# Interface edits in a minibinder against holo-[acyl-carrier-protein] synthase

The target is holo-[acyl-carrier-protein] synthase from Actinomycetota.

Target sequence: MIGIGIDLVDVDRFRNSLLRTPKLKERLFCPEEQKYAELQSDPTERYAARFAAKEAVLKALGLGLGSISFHDIEVVHGVSGEPSLRLHHKAIEIASEAGVEKWLLTLTHTQRTAAAVAVAL

Starting binder sequence: SNEYFRREFSPEELKELLELAAEFGKYLGILEDLREYKRKGIPLTLEELIDQIGKHYGDPEAVRRLKEFMKDPEMRRAWEEVIDAFNQ

Predicted starting complex, target first:
Amino acid sequence: MIGIGIDLVDVDRFRNSLLRTPKLKERLFCPEEQKYAELQSDPTERYAARFAAKEAVLKALGLGLGSISFHDIEVVHGVSGEPSLRLHHKAIEIASEAGVEKWLLTLTHTQRTAAAVAVAL
Amino acid sequence: SNEYFRREFSPEELKELLELAAEFGKYLGILEDLREYKRKGIPLTLEELIDQIGKHYGDPEAVRRLKEFMKDPEMRRAWEEVIDAFNQ
């Protein structure tokens, strides 16, 4: 199975959403994702990139928003710093049933925009 | 899917999430166009991917921001590596 998902997130809009609704951070992100983002004095770019990645994964699988818990799609980083995906619980089953054997992920962000591409192989 | 949102998000949290994800539904058109590249055996390029994003998001500022990202050779290479894997 081959799938690709792409997403873009406006960083200022994301910042404003987290300011208005601080609990959204915990609803969207795993503890380790939060720890990684909070290493920055302004963590918003990292949060926005993780959100873009989770949306890109859903799109790569052809699934609607809400089909998989945001906590079950986790962005991790490898020993050389590259981003990758760790799926949990139902997300593992859904990806396996779709025929996915591995994931590739790239993240890009600036002060204004975060973007992600996820490829299901 | 609506059950997950109702169970896990307050109404205020859900409103914010949906505003952040407002363009999510446009992906279906992107997916169909990309499937055609794969079906025809035509390699997807980074430039065409950016064009497809612009076509389906209808947001020229997003395309401009993506093109700005791709001026950085390391960022361009990272995206091209993922696209090359998709083309295999």

All structures and effects on binding are computed, and none has been tested by experiment.

## The binder's N-terminal half

The first mutant carries Phe5→Tyr in binder helix 1, where the phenylalanine rests against target loop residues Leu65 and Gly66. Predicted affinity falls, and the starting sequence remains the working design. Tyrosine reaches target Phe70 and hydrogen-bonds to the Gly66 backbone, but binder Tyr4 loses its bond to the Phe70 backbone and binder Phe9 parts from the same residue. The longer side chain may gain its contacts at its neighbours' expense.

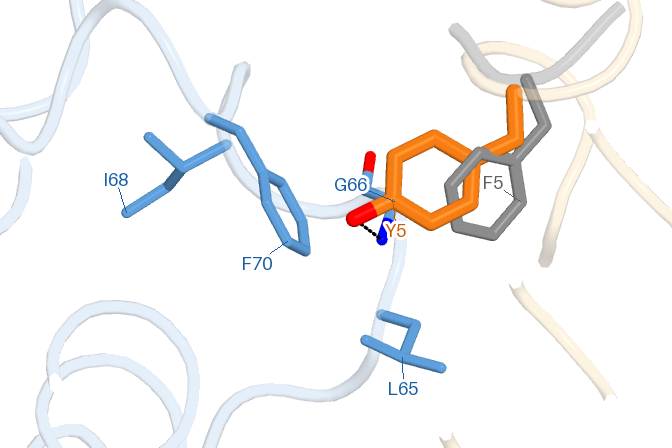
Phe5→Tyr beside target Leu65, Gly66 and Phe70, with the old side chain in gray, the new one in orange and target residues in blue. Throughout, dashed lines are the polar contacts of just the one model drawn; the text goes by what most predictions agree on, which may be fewer bonds.

Tyr27→Ile replaces a helix 3 ring that lies against target Lys59. The edit is predicted to be harmful and is dropped. The mutant cannot be placed reliably on the target, so it is only a conjecture that a short, branched side chain fails to fill the ring's space.

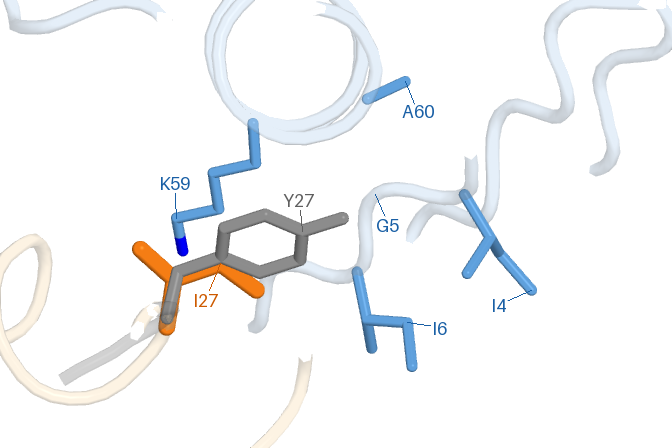
Tyr27→Ile near target Ile4, Gly5, Ile6 and Lys59.

In helix 2, Glu16→Asp shortens a residue that forms a salt bridge with target Arg20, hydrogen-bonds to Ser17 and touches Thr21. The modelled interface deteriorates, so glutamate stays. The new contacts are uncertain, but since the charge is preserved, lost reach or aspartate's lower helix propensity could be responsible.

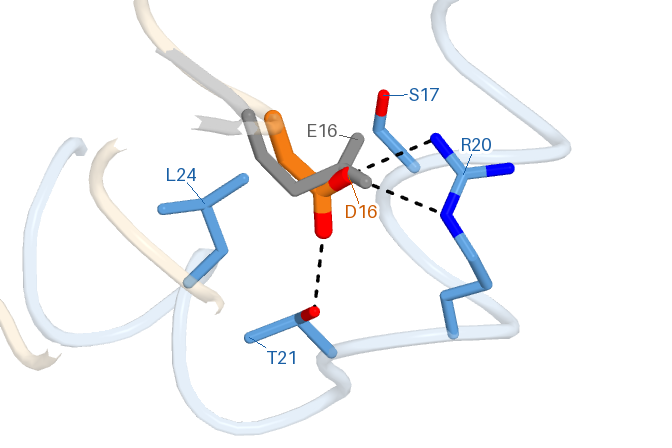
Glu16→Asp with target Ser17, Arg20 and Thr21.

Leu44→Arg alters a binder loop residue that has no persistent contact with the target. Predicted affinity falls sharply, and the edit is discarded. No dependable binding geometry emerges to explain the result. The leucine may support the binder's own fold in a way that a charged side chain cannot.

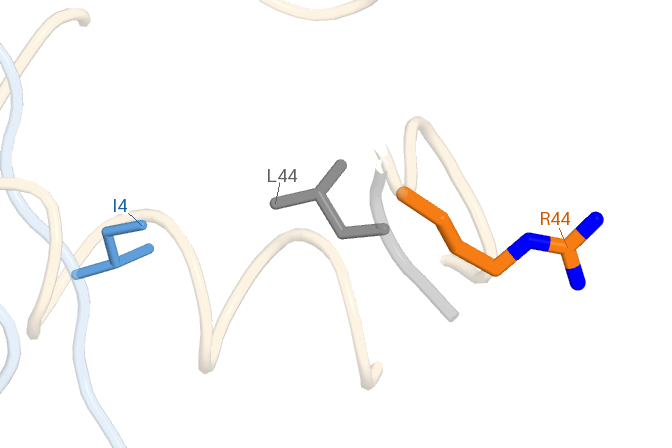
Leu44→Arg near target Ile4, with the mutant superimposed on the working design's pose.

## Helices 5 and 6 along the target's strands

Arg65→Glu reverses a charge in helix 5, where the arginine hydrogen-bonds to target Thr113 and sits close to target Arg112. Predicted affinity rises, and this mutant becomes the working design. Glu65 hydrogen-bonds to target Thr110 and Thr113 and lies against Arg112, which also gains a salt bridge with binder Asp59 and a contact with binder Glu61. Further along, binder Glu81 meets target Leu104, while binder Met75 leaves target Thr108. Removing the repulsion between two arginines probably lets Arg112 settle among the binder's acidic groups.

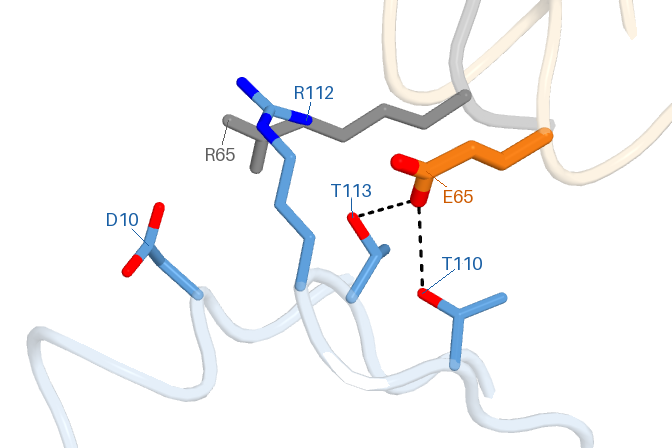
Arg65→Glu beside target Thr110, Arg112 and Thr113.

Glu81→Asp shortens the helix 6 residue that now leans on target Leu104. The edit is predicted to be harmless but brings no advantage and is not retained. Aspartate only grazes Leu104, and some contacts shift around binder Tyr27, Leu31 and Tyr57. The Leu104 contact appears to contribute little.

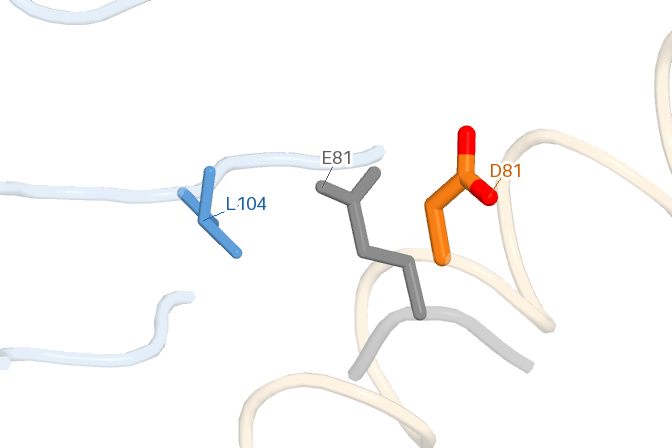
Glu81→Asp next to target Leu104.

## Helices 2, 3 and 6 across the target's helices and strands

Ala21→Arg + Trp79→Gln changes two sites. Ala21 in helix 2 touches target Leu65, while Trp79 in helix 6 hydrogen-bonds to target Thr106 and Thr108 and covers Ala115 and Val117. The modelled interface deteriorates severely, and neither edit is kept. The binder's placement becomes uncertain. Crowding a charge against Leu65 and removing the broad indole ring are both plausible causes, which this mutant cannot separate.

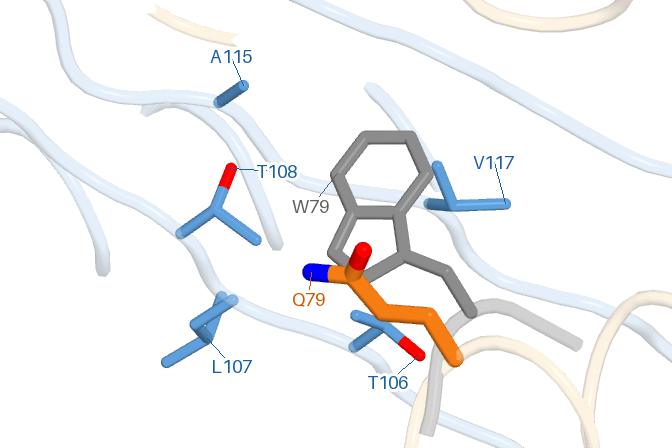
Trp79→Gln with target Thr106, Thr108, Ala115 and Val117.

Leu20→Val trims a helix 2 side chain seated among target Arg13, Phe14, Ser17 and Phe51. Predicted affinity is essentially unchanged, and leucine stays. Valine keeps only the two phenylalanine contacts, while binder Ala21 shifts from target Leu65 to Phe51. Nonpolar contact with the aromatic pair may be what matters most here.

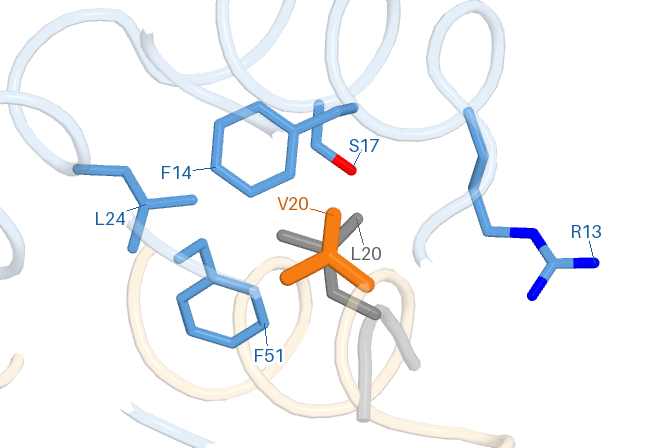
Leu20→Val among target Arg13, Phe14, Ser17 and Phe51.

In helix 3, Glu23→Ser replaces a residue with no consistent partner on the target. The modelled interface improves, and the edit joins the working design. Ser23 hydrogen-bonds to target Asp7 and Lys59, and binder Tyr27 gains a bond to the Lys59 backbone, although binder Tyr4 and Phe9 lose some contacts. A small hydroxyl can both donate and accept hydrogen bonds, which likely suits this oppositely charged pair better than a long carboxylate that Asp7 would repel.

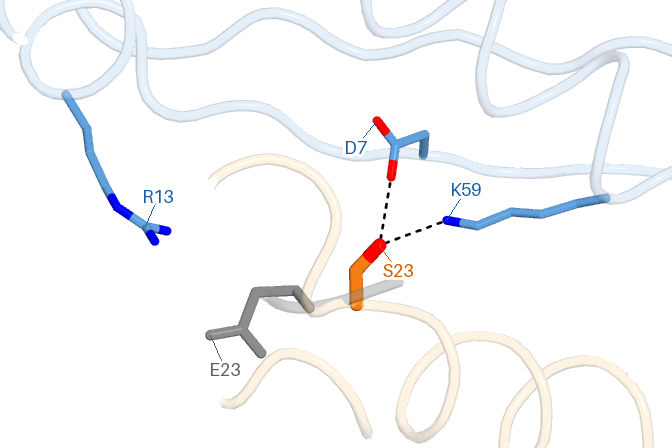
Glu23→Ser with target Asp7, Arg13 and Lys59.

Ile30→His, further along helix 3, changes a residue in contact with target Ile6. This edit is predicted to be strongly harmful and is set aside. Histidine hardly reaches Ile6, binder Ser23 loses its hydrogen bonds to the target, and binder Tyr27 loses its bond to the target Ile4 backbone. New contacts at binder Leu20 and Phe24 suggest a shifted fit, so the isoleucine may hold helix 3 in position for its polar bonds.

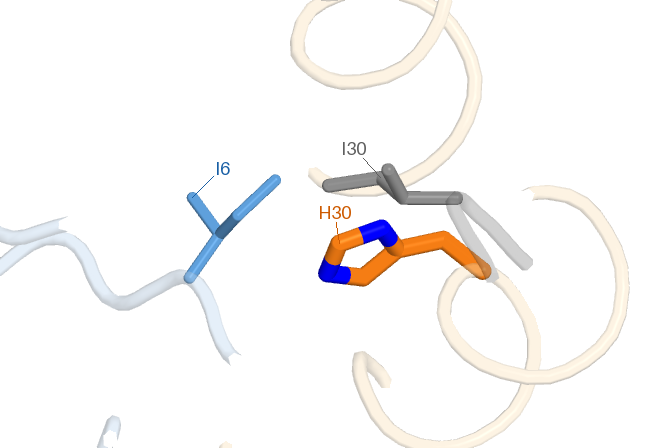
Ile30→His beside target Ile6.

Ala78→Arg lengthens a helix 6 residue that just brushes target Thr106. Predicted affinity rises, and the edit is carried forward. Arginine extends to target Glu82. Added contact area and complementary charge are likely contributors, although no salt bridge is modelled.

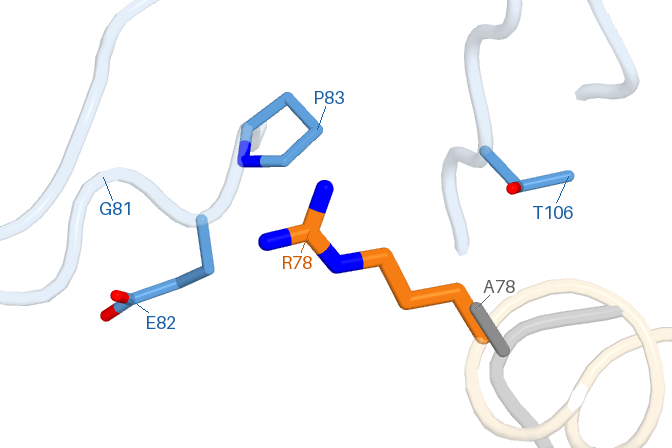
Ala78→Arg near target Glu82, Pro83 and Thr106.

## Helix 1 and the binder's aromatic contacts

Phe5→Leu + Phe69→Ala removes two rings: Phe5 contacts target Leu65, Gly66 and now Phe70, and Phe69 in helix 5 contacts target Thr108. The pair is predicted to be helpful, and both edits enter the working design. Leu5 retains Leu65 and Gly66, while Ala69 has little contact with Thr108. Binder Tyr4 trades a hydrogen bond to target Ser69 for one to the Phe70 backbone, and binder Phe9 meets Phe70 again. These Phe70 contacts are the ones lost with Tyr5, suggesting that a smaller residue leaves its neighbours room, but neither edit can be credited alone.

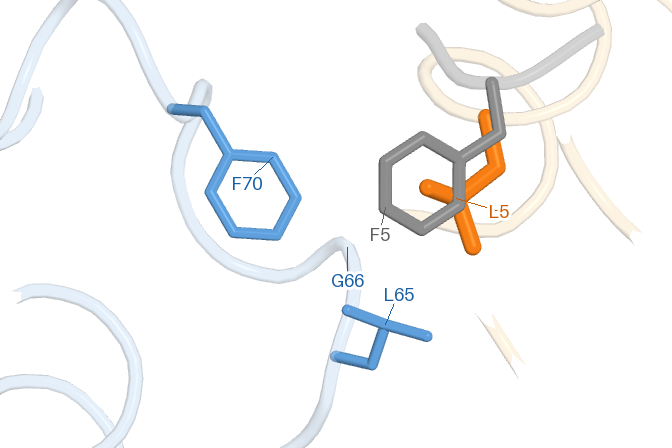
Phe5→Leu with target Leu65, Gly66 and Phe70.

Tyr27→Phe + Trp79→Phe exchanges two aromatic residues. Tyr27 hydrogen-bonds to the backbones of target Ile4 and Lys59, and Trp79 still bonds to target Thr106 and Thr108 while covering Ala115 and Val117. Predicted affinity falls, so both original residues remain. The phenylalanines keep contact with the target but make none of these hydrogen bonds, and Phe79 no longer reaches Ala115 or Val117. Binder Ile30 and Leu66 also lose contacts. Both polar groups and ring size may matter, though each edit's share is unresolved.

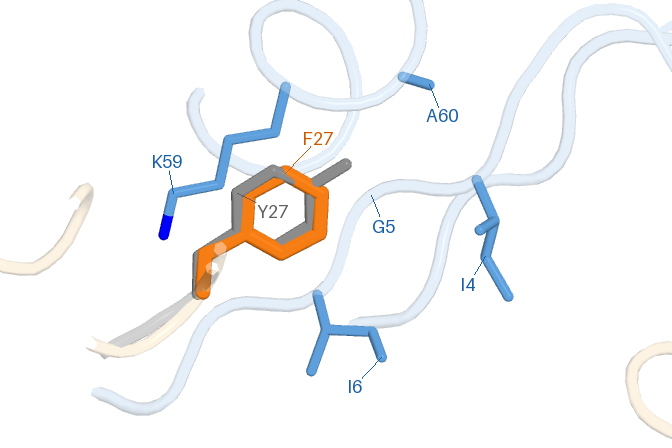
Tyr27→Phe among target Ile4, Gly5, Ile6 and Lys59.

Glu8→Asn alters a helix 1 residue whose backbone hydrogen-bonds to target Arg27. The modelled interface neither improves nor deteriorates appreciably, and glutamate is kept. Asparagine makes the same bond, and a main-chain interaction presumably depends little on the side chain.

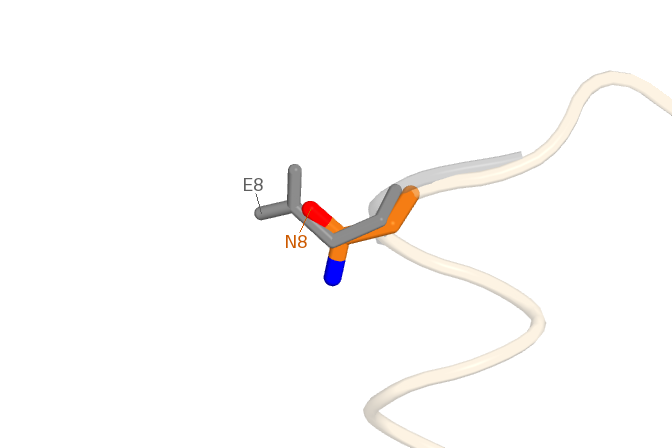
Glu8→Asn, with no target residue close enough to be drawn.

Tyr4→Phe removes the hydroxyl from a helix 1 residue that touches target Gly66 and Ser69 and bonds to the Phe70 backbone. The edit is predicted to be harmless, without a gain, and is not adopted. The ring keeps its packing but loses the bond, while the salt bridge to target Arg112 passes from binder Asp59 to Glu61. This hydroxyl seems dispensable, so its bond alone is unlikely to explain the outcomes at binder position 5.

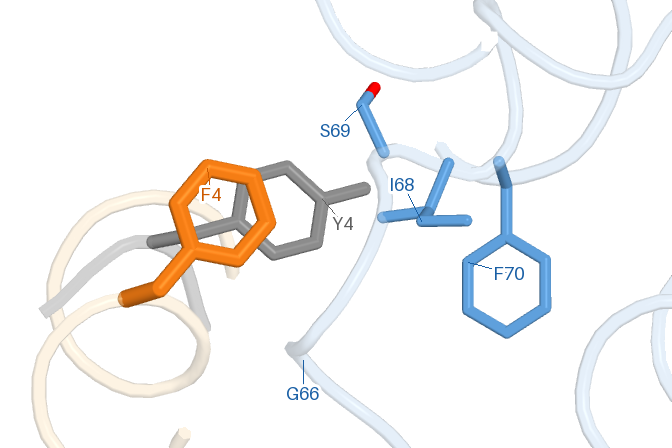
Tyr4→Phe beside target Gly66, Ser69 and Phe70.

Phe86→Tyr adds a hydroxyl to the helix 6 ring resting on target Met1. Predicted affinity holds about level, and phenylalanine stays. Tyrosine touches target Ile4 as well as Met1, but extra contact near the chain ends apparently adds little.

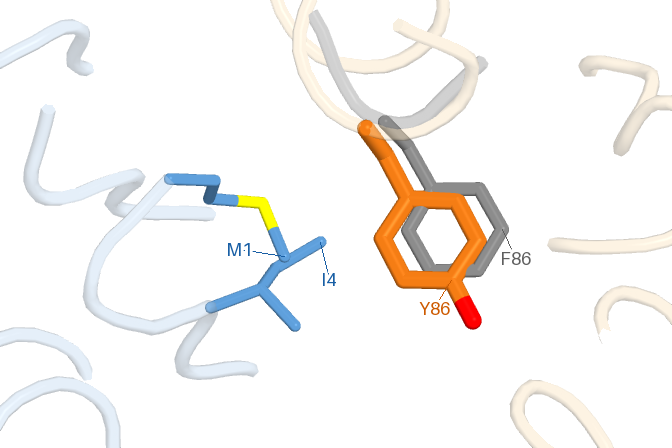
Phe86→Tyr with target Met1 and Ile4.

## The whole interface

The best design overall carries Phe5→Leu + Glu23→Ser + Arg65→Glu + Phe69→Ala + Ala78→Arg. Its predicted affinity is far above that of the starting binder, and its interface is modelled with confidence.

Final binder sequence: SNEYLRREFSPEELKELLELAASFGKYLGILEDLREYKRKGIPLTLEELIDQIGKHYGDPEAVRELKEAMKDPEMRRRWEEVIDAFNQ

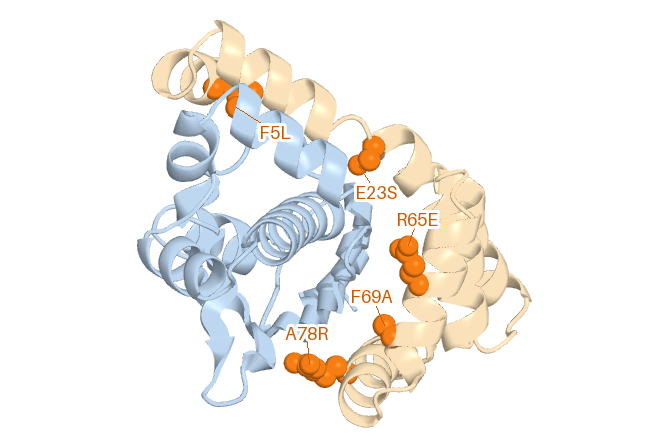
The final complex, with the target in pale blue, the binder in pale orange and side chains that differ from the start as orange spheres.

The predictions favor a binder that covers the target's nonpolar patches and satisfies the polar groups beside them. On the strands, this means aliphatic Ile30 against target Ile6 and rings that can also hydrogen-bond: Tyr27 by target Ile4 and Lys59, and Trp79 across target Thr106, Thr108, Ala115 and Val117, although the evidence for Trp79 comes only from paired edits. Binder position 20 accepts leucine or valine against target Phe14 and Phe51. Leucine at binder position 5, together with Ala69, is preferred beside target Leu65.

Among polar residues, the predictions favor Glu65 near target Arg112, a small hydroxyl at binder position 23 between target Asp7 and Lys59, Arg78 toward target Glu82, and the full length of Glu16 toward target Arg20. Binder positions 4, 8, 81 and 86 tolerate the modest edits tried. The models argue against a positive charge facing target Arg112 and, in the binder, against tyrosine at 5, aspartate at 16, isoleucine at 27, histidine at 30, and Arg21 combined with Gln79. They also strongly disfavor arginine at 44, even though the leucine there makes no lasting contact with the target.